Biochemist: The site on Anopheles AGAP008398-PA mixes greasy and charged side chains, so a binder has to bury one kind without stranding the other.

The target is MQSLQIVFVVLLAAVSTMEQHEIAKSLAEQCRAELGGELPEDFATKMRLGDLTLDSETAKCTIQCMFAKVGFTLESGAANRDVLIAKLSKGNPTAKAEAFADVCENNEGETACDKAFSLYQCYHKNKSIFD

The starting minibinder is DEEEEDEEKEKKLKEYKEKLKELAKRLAEAAQKGKIDEEELKAAMELIEEVVELILLFYLFPPNDKQMKELEKKFNKVYEIVEEILEKAEQQ

In silico complex, binder last:
Amino acid sequence: MQSLQIVFVVLLAAVSTMEQHEIAKSLAEQCRAELGGELPEDFATKMRLGDLTLDSETAKCTIQCMFAKVGFTLESGAANRDVLIAKLSKGNPTAKAEAFADVCENNEGETACDKAFSLYQCYHKNKSIFD
Amino acid sequence: DEEEEDEEKEKKLKEYKEKLKELAKRLAEAAQKGKIDEEELKAAMELIEEVVELILLFYLFPPNDKQMKELEKKFNKVYEIVEEILEKAEQQ
């Protein structure tokens, strides 16, 4: 016999999962709202395409906000190797996720936002690791 | 052309997400009616969450064709498993 408590927890997890993962654009919008500032309306598309003109301070800090919320970077902007490998391994051989981390984990920058932007650029320069 | 390929992949990600959302709703309804075993419900939801997390990854780190093919394979497998659980539950 299922308890109401277990059913309730599963339903809450399902709703929470759907709300968080339905809206990658909403993650960018949430981060923009938290930071204040102007982003192009096509920011998510430009980010996904690796657009190098996406280098304003607001854009870099939005990228850090998004990366930190999913765990790709620490609050410092430094790449989180273990999370990068764990998440990238869900869609790739672990060896390729490790190769990517080896190349990109030492993301440099003066600020957390600069470091996150460096990781973003490194991913787009090195996407062929996953071919 | 690169923008067109990204748009096609993004459209597939949205499609997979919507289908998984519908499965989760059906699982919740079956559980509320007492028609699904607690362990099966938990296993089905864990499978759905694994694919949803991968979909989120690919919104942030755009996938190549090989990565999309692996996602499609994982999605199809999870969809089939959960659909079978639901068909049994809904026939009660």

Structural biologist: All the structures and binding changes here are computed, not measured. Each mutant alters the binder and is compared with the running best.

Biochemist: What happens to binding with E10Q/L13E/Y59E?

Structural biologist: Predicted binding improves, so this becomes the running best. In helix 1, Gln10 packs against the target's Arg48, which position 13 still only grazes. In helix 2, Glu59 keeps tyrosine's backbone hydrogen bond to that arginine and adds packing on the target's Ala24.

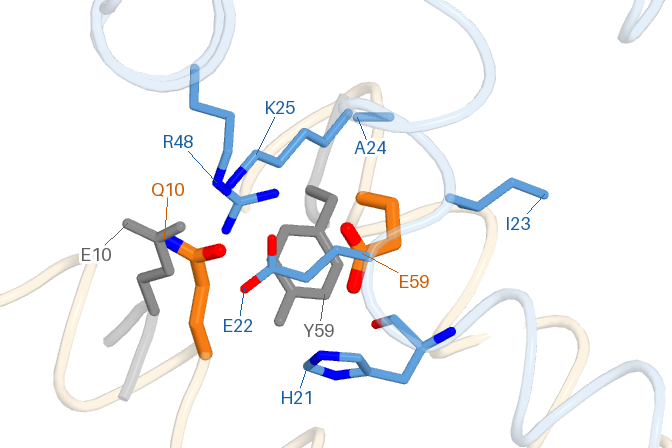
Y59E and E10Q near target Ala24 and Arg48, with old side chains gray, new ones orange and target residues blue. Each close-up shows one of several predicted models, with close polar atoms joined by dashes; only those that persist from model to model count as bonds in the text.

Biochemist: Does L60F/E70R hold the target as well?

Structural biologist: Even better, in the prediction, and both carry forward. Leu60 touched the target's Val70 and Phe72; phenylalanine also reaches Ala24, Leu27, Met66 and Phe67, apparently filling a hydrophobic pocket. In helix 3, Arg70 replaces a mostly idle glutamate and hydrogen-bonds to the target's Asn92 and the backbone of Phe130 and Asp131.

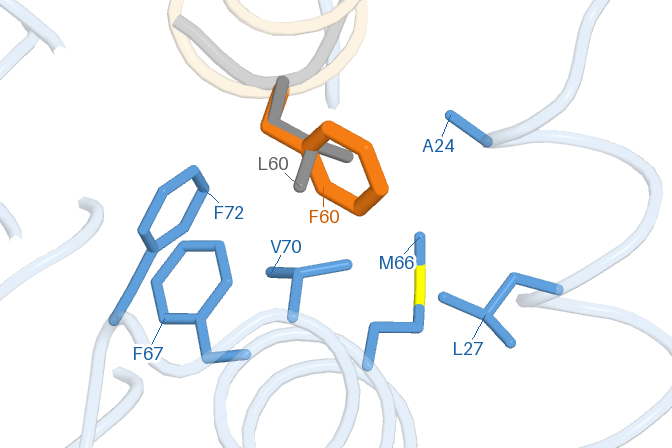
L60F among target Leu27, Met66, Phe67, Val70 and Phe72.

Biochemist: I can only afford improvements. Does E50D/P62G qualify?

Structural biologist: It does; predicted binding rises, and both stay. Asp50 in helix 2 makes a salt bridge to the target's Lys90 that glutamate lacked. In the loop, Gly62 trades proline's packing for a backbone hydrogen bond to the target's Arg48, plausibly because glycine has the NH that proline lacks.

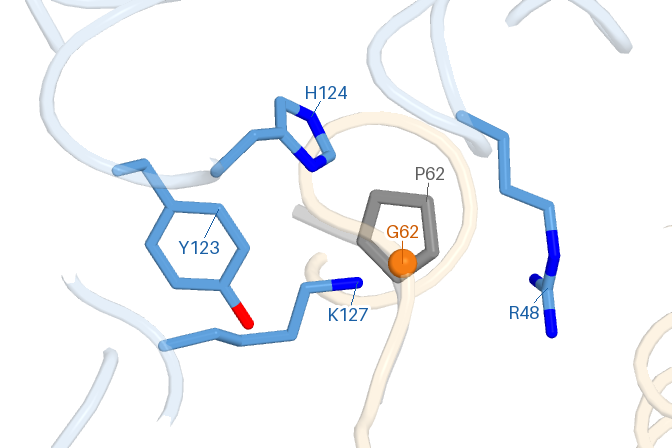
P62G near target Arg48, Tyr123 and Lys127.

Biochemist: What happens with K21E/F60L/R70E?

Structural biologist: Predicted binding is roughly unchanged, so the running best stands. Glu21 loses lysine's packing on the target's Glu19, Leu60 covers less pocket, and Glu70 loses arginine's hydrogen bonds. The pose shifts and the binder's Asn64 and Gln67 gain hydrogen bonds, which may compensate.

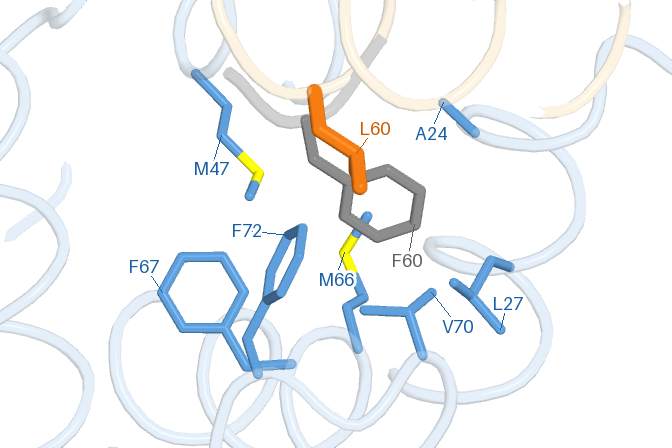
F60L among target Ala24, Val70 and Phe72.

Biochemist: Does K21R/L41Q/F60W hold on as well?

Structural biologist: No, less well in the model. Arg21 gains a salt bridge to the target's Glu19, but polar Gln41 in helix 2 abandons the target's Val7 and Leu11. Trp60 loses the target's Ala24 and Phe67, perhaps fitting awkwardly.

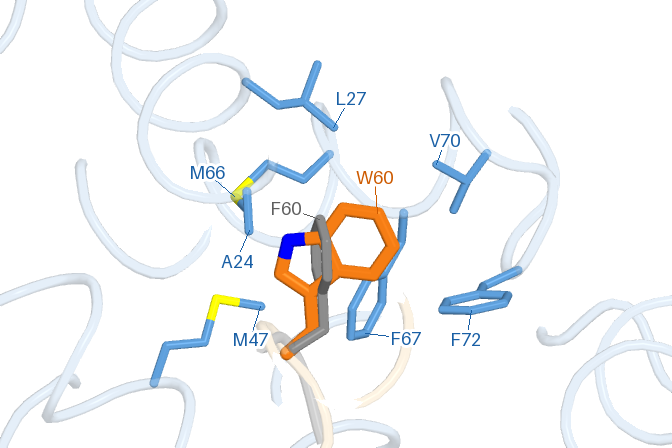
F60W near target Leu27, Met66 and Phe67.

Biochemist: Is K25R/N64F/Q67K worth paying for?

Structural biologist: No, predicted binding drops. Arg25 in helix 1 loses lysine's salt bridge to the target's Glu19, and Lys67 loses glutamine's hydrogen bond to the target's Tyr123. Phe64 in the loop gains packing but gives up asparagine's hydrogen bonds to the target's Lys127 and Asp131, possibly a poor exchange.

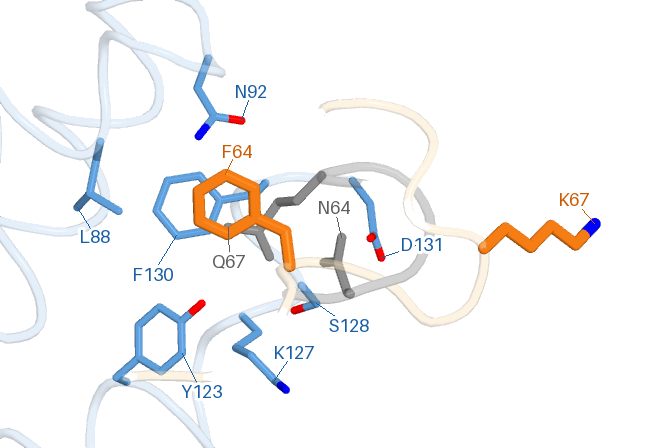
N64F and Q67K near target Tyr123, Lys127, Phe130 and Asp131.

Biochemist: What does A28I/E49F do?

Structural biologist: Little, by prediction, and neither is kept. Ile28 in helix 1 swaps the target's Phe8 for Leu12, and previously unengaged position 49 reaches the target's Ala14. Extra grease here seems to buy little.

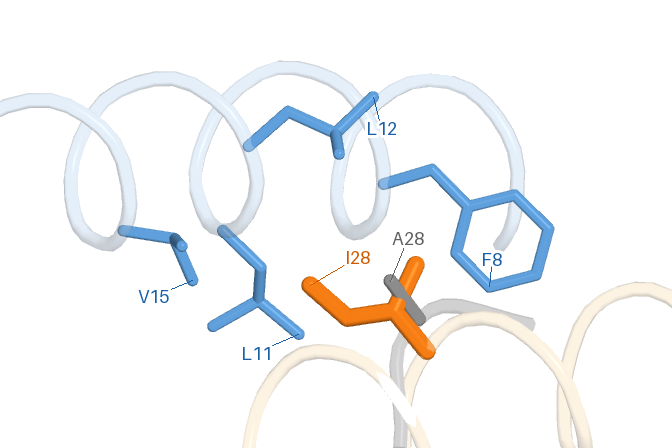
A28I beside target Phe8, Leu11 and Leu12.

Biochemist: Does E2D/E53Q/P63A keep its grip?

Structural biologist: It is predicted to loosen. Positions 2 and 63 hardly touch the target either way. Gln53 in helix 2 still packs on the target's Lys90 but lacks the charge for a salt bridge, the likeliest cost.

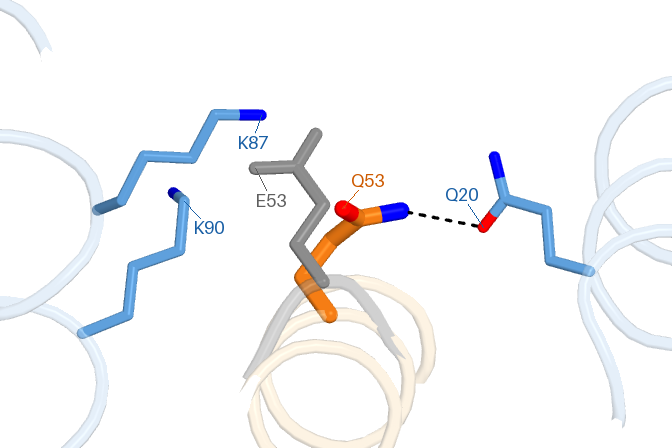
E53Q near target Lys87 and Lys90.

Biochemist: Does K17L/E53D make my budget?

Structural biologist: No, predicted binding is flat. Leu17 loses lysine's hydrogen bond to the target's Gln20 backbone. Asp53 preserves the bridge to the target's Lys90, suggesting that charge matters more than length there.

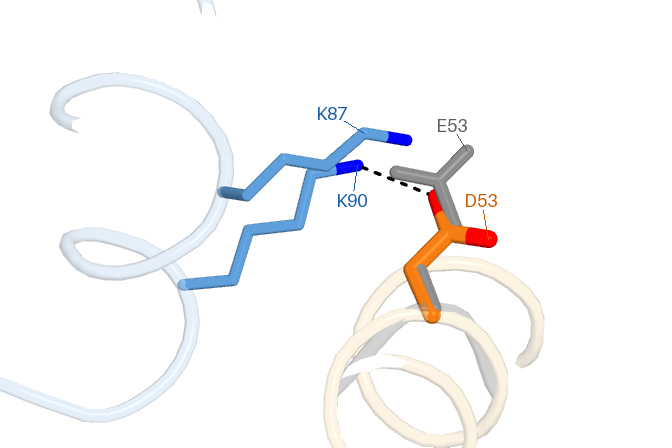
E53D near target Lys87 and Lys90.

Biochemist: What if we go with K9Y/F58I/F60Y?

Structural biologist: Modelled binding weakens. Position 9 remains peripheral, and Ile58 keeps the backbone bond to the target's Arg48. Tyr60 loses the target's Met47, Met66 and Phe67; its hydroxyl may be unwelcome in that nonpolar pocket.

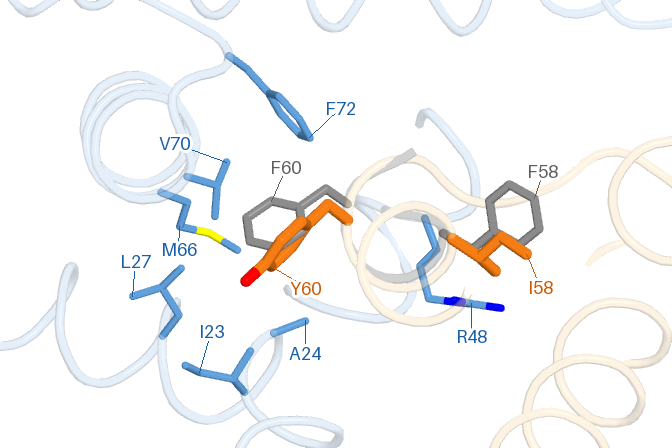
F60Y and F58I near target Arg48, Met66 and Phe72.

Biochemist: Does E13Q/K25R/L54V hold on as well?

Structural biologist: Better, by prediction, making it the running best. Gln13 and Arg25 give up salt bridges to the target's Arg48 and Glu19, while Val54 in helix 2 packs on the target's Lys90 and Gly91 as leucine did. The binder's Glu59 now pairs with that arginine, but the contacts don't clearly explain the gain.

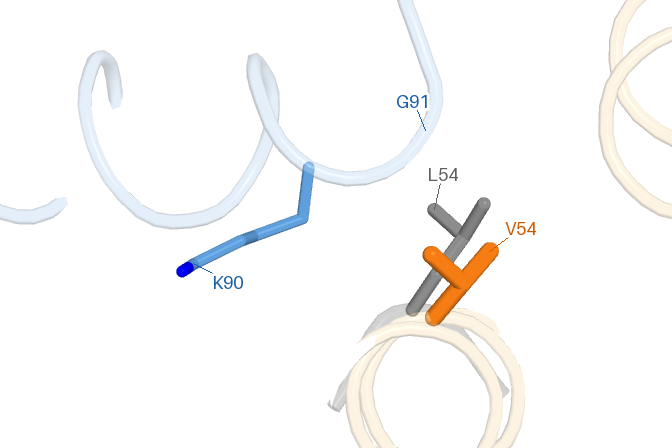
L54V against target Lys90 and Gly91.

Biochemist: Would Q10E/E53N earn its cost?

Structural biologist: No, computed binding falls. Glu10 sits near the target's Glu22, where it could be repelled, and neutral Asn53 leaves the target's Lys90. The binder's Asp50 and Glu59 also lose their salt bridges.

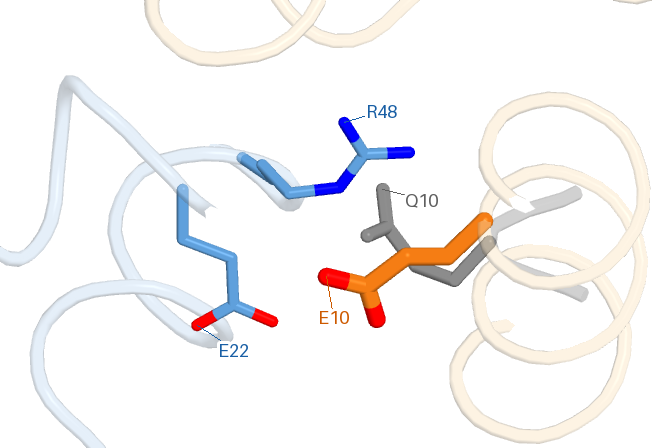
Q10E near target Glu22 and Arg48.

Biochemist: What happens with E59K/P63V/R70K?

Structural biologist: Predicted binding gets far weaker. Lys59 reverses the charge that paired with the target's Arg48, and Val63 loses only faint contacts. Lys70 makes none of arginine's hydrogen bonds, perhaps for want of the broad guanidinium group.

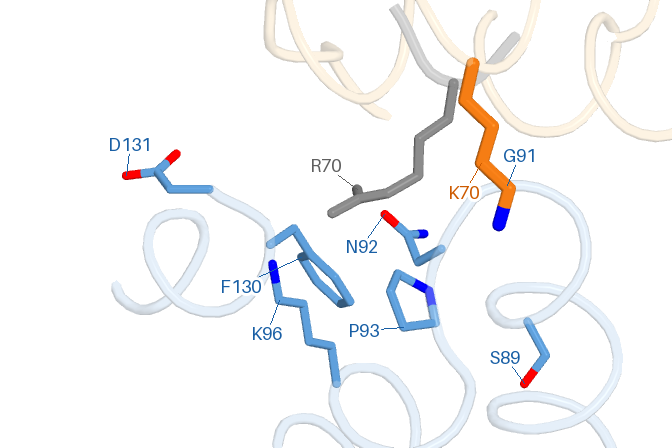
R70K near target Asn92, Phe130 and Asp131.

Biochemist: Does V54L/F60L bind as well?

Structural biologist: No, less well in the prediction. Leu54 touches the same residues as valine, but Leu60 loses the target's Leu27, Met66 and Phe67. An underfilled pocket is plausible, though leucine was tolerated earlier alongside other mutations and a shifted pose.

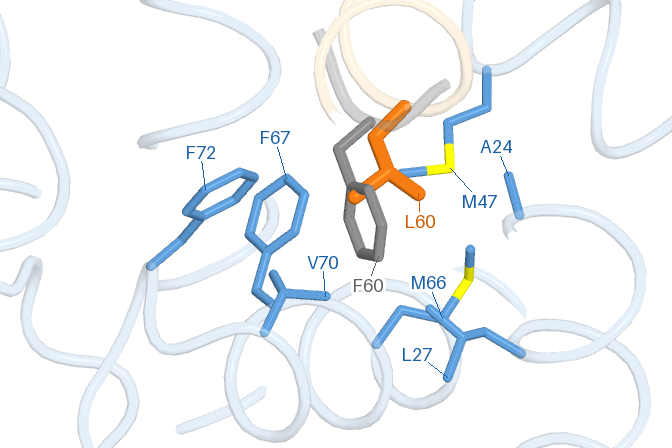
F60L near target Leu27, Met66 and Phe67.

Biochemist: Does F61W/G62A/R70K qualify as an improvement?

Structural biologist: No, predicted binding declines. In the loop, Trp61 reaches the target's Tyr120 and His124 but loses Leu84. Ala62 trades backbone bonds to the target's Tyr123 and Lys127 for one to Arg48. Lys70 bonds to the target's Asn92 backbone but misses Phe130 and Asp131. Any of these could contribute.

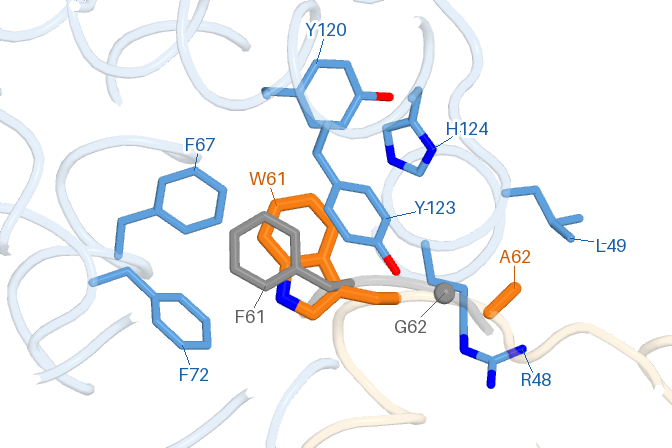
F61W and G62A near target Arg48, Tyr120 and Tyr123.

Biochemist: What comes of L56F/F61L/R70S?

Structural biologist: Weaker predicted binding. Phe56 in helix 2 moves from the target's Ile23 to Ala24, Leu27 and Val70. Leu61 loses the target's Leu84, and Ser70 looks too short to reach arginine's partners.

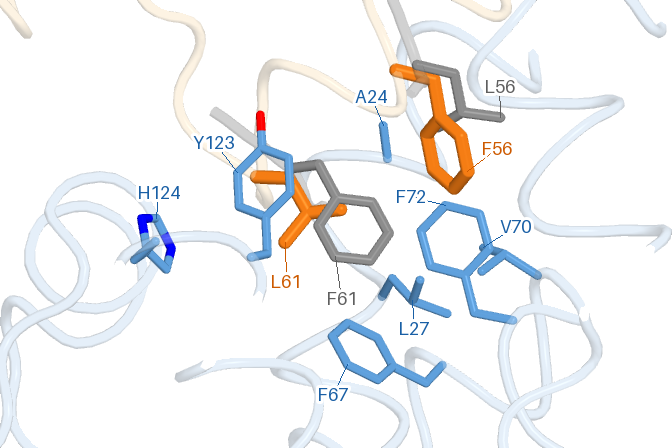
F61L and L56F near target Leu27, Phe67 and Tyr123.

Biochemist: Does L56M/F61I/R70M hold on as well?

Structural biologist: No, the modelled hold is weaker. Met56 stays on the target's Ile23, but Ile61 retains only Tyr123 from phenylalanine's largely aromatic surroundings. Met70 has length but cannot donate arginine's hydrogen bonds.

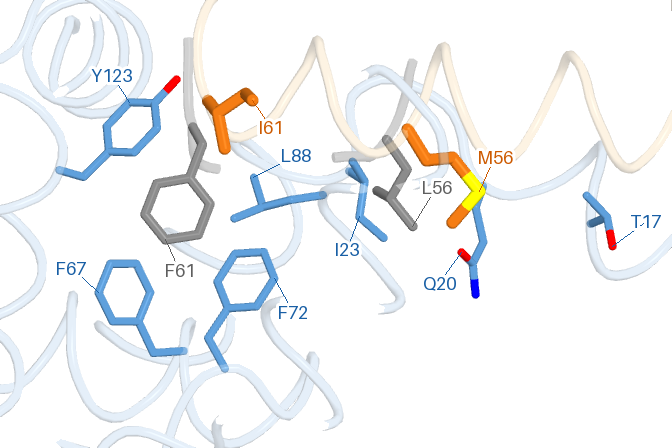
F61I and L56M near target Ile23, Phe67 and Tyr123.

Biochemist: Should I spend on E53M/N64Q/K74Y?

Structural biologist: No, predicted binding goes down. Met53 replaces the salt bridge to the target's Lys90 with packing, again removing the acid. The longer Gln64 still bonds to the target's Asp131 but loses the Lys127 backbone. Position 74 stays marginal.

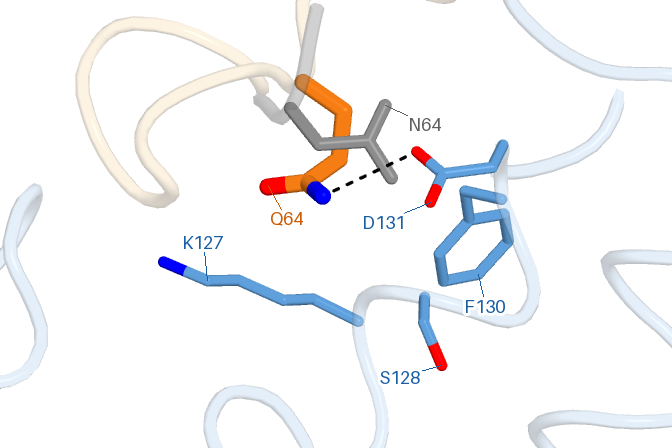
N64Q near target Lys127 and Asp131.

Biochemist: Which design is best overall, and what does this target want?

Structural biologist: The one combining E10Q/E13Q/K25R/E50D/L54V/Y59E/L60F/P62G/E70R, predicted to bind far better than the start, with a confidently modelled interface.

Its sequence is DEEEEDEEKQKKQKEYKEKLKELARRLAEAAQKGKIDEEELKAAMELIEDVVEVILLFEFFGPNDKQMKRLEKKFNKVYEIVEEILEKAEQQ

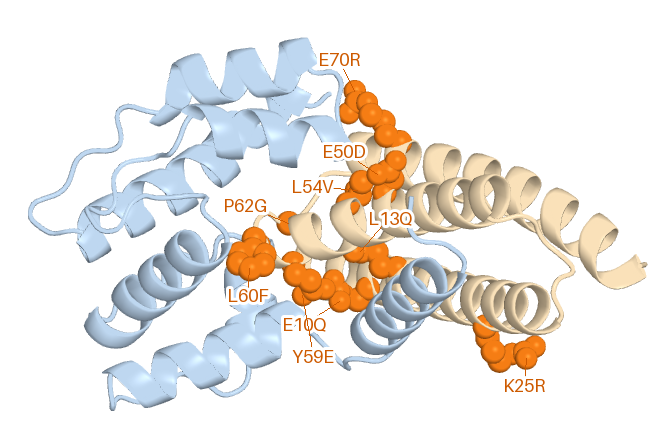
The final complex, with the target pale blue, the binder pale orange and mutated side chains as orange spheres.

Structural biologist: Mutations always came in groups, so individual credit is inferred. The predictions favor phenylalanines at binder positions 60 and 61, against the hydrophobic patch around the target's Phe67 and Phe72. They favor acids at 50 and 53 for the target's Lys90, and at 59 for its Arg48. Gly62, Asn64, Gln67 and Arg70 in the binder supply hydrogen bonds to the target's C-terminal stretch and Asn92.

They argue against resizing those phenylalanines or adding a hydroxyl at 60, neutralizing 53, putting a positive charge at 59, and replacing Asn64 or Arg70 with side chains that cannot reach the same polar partners.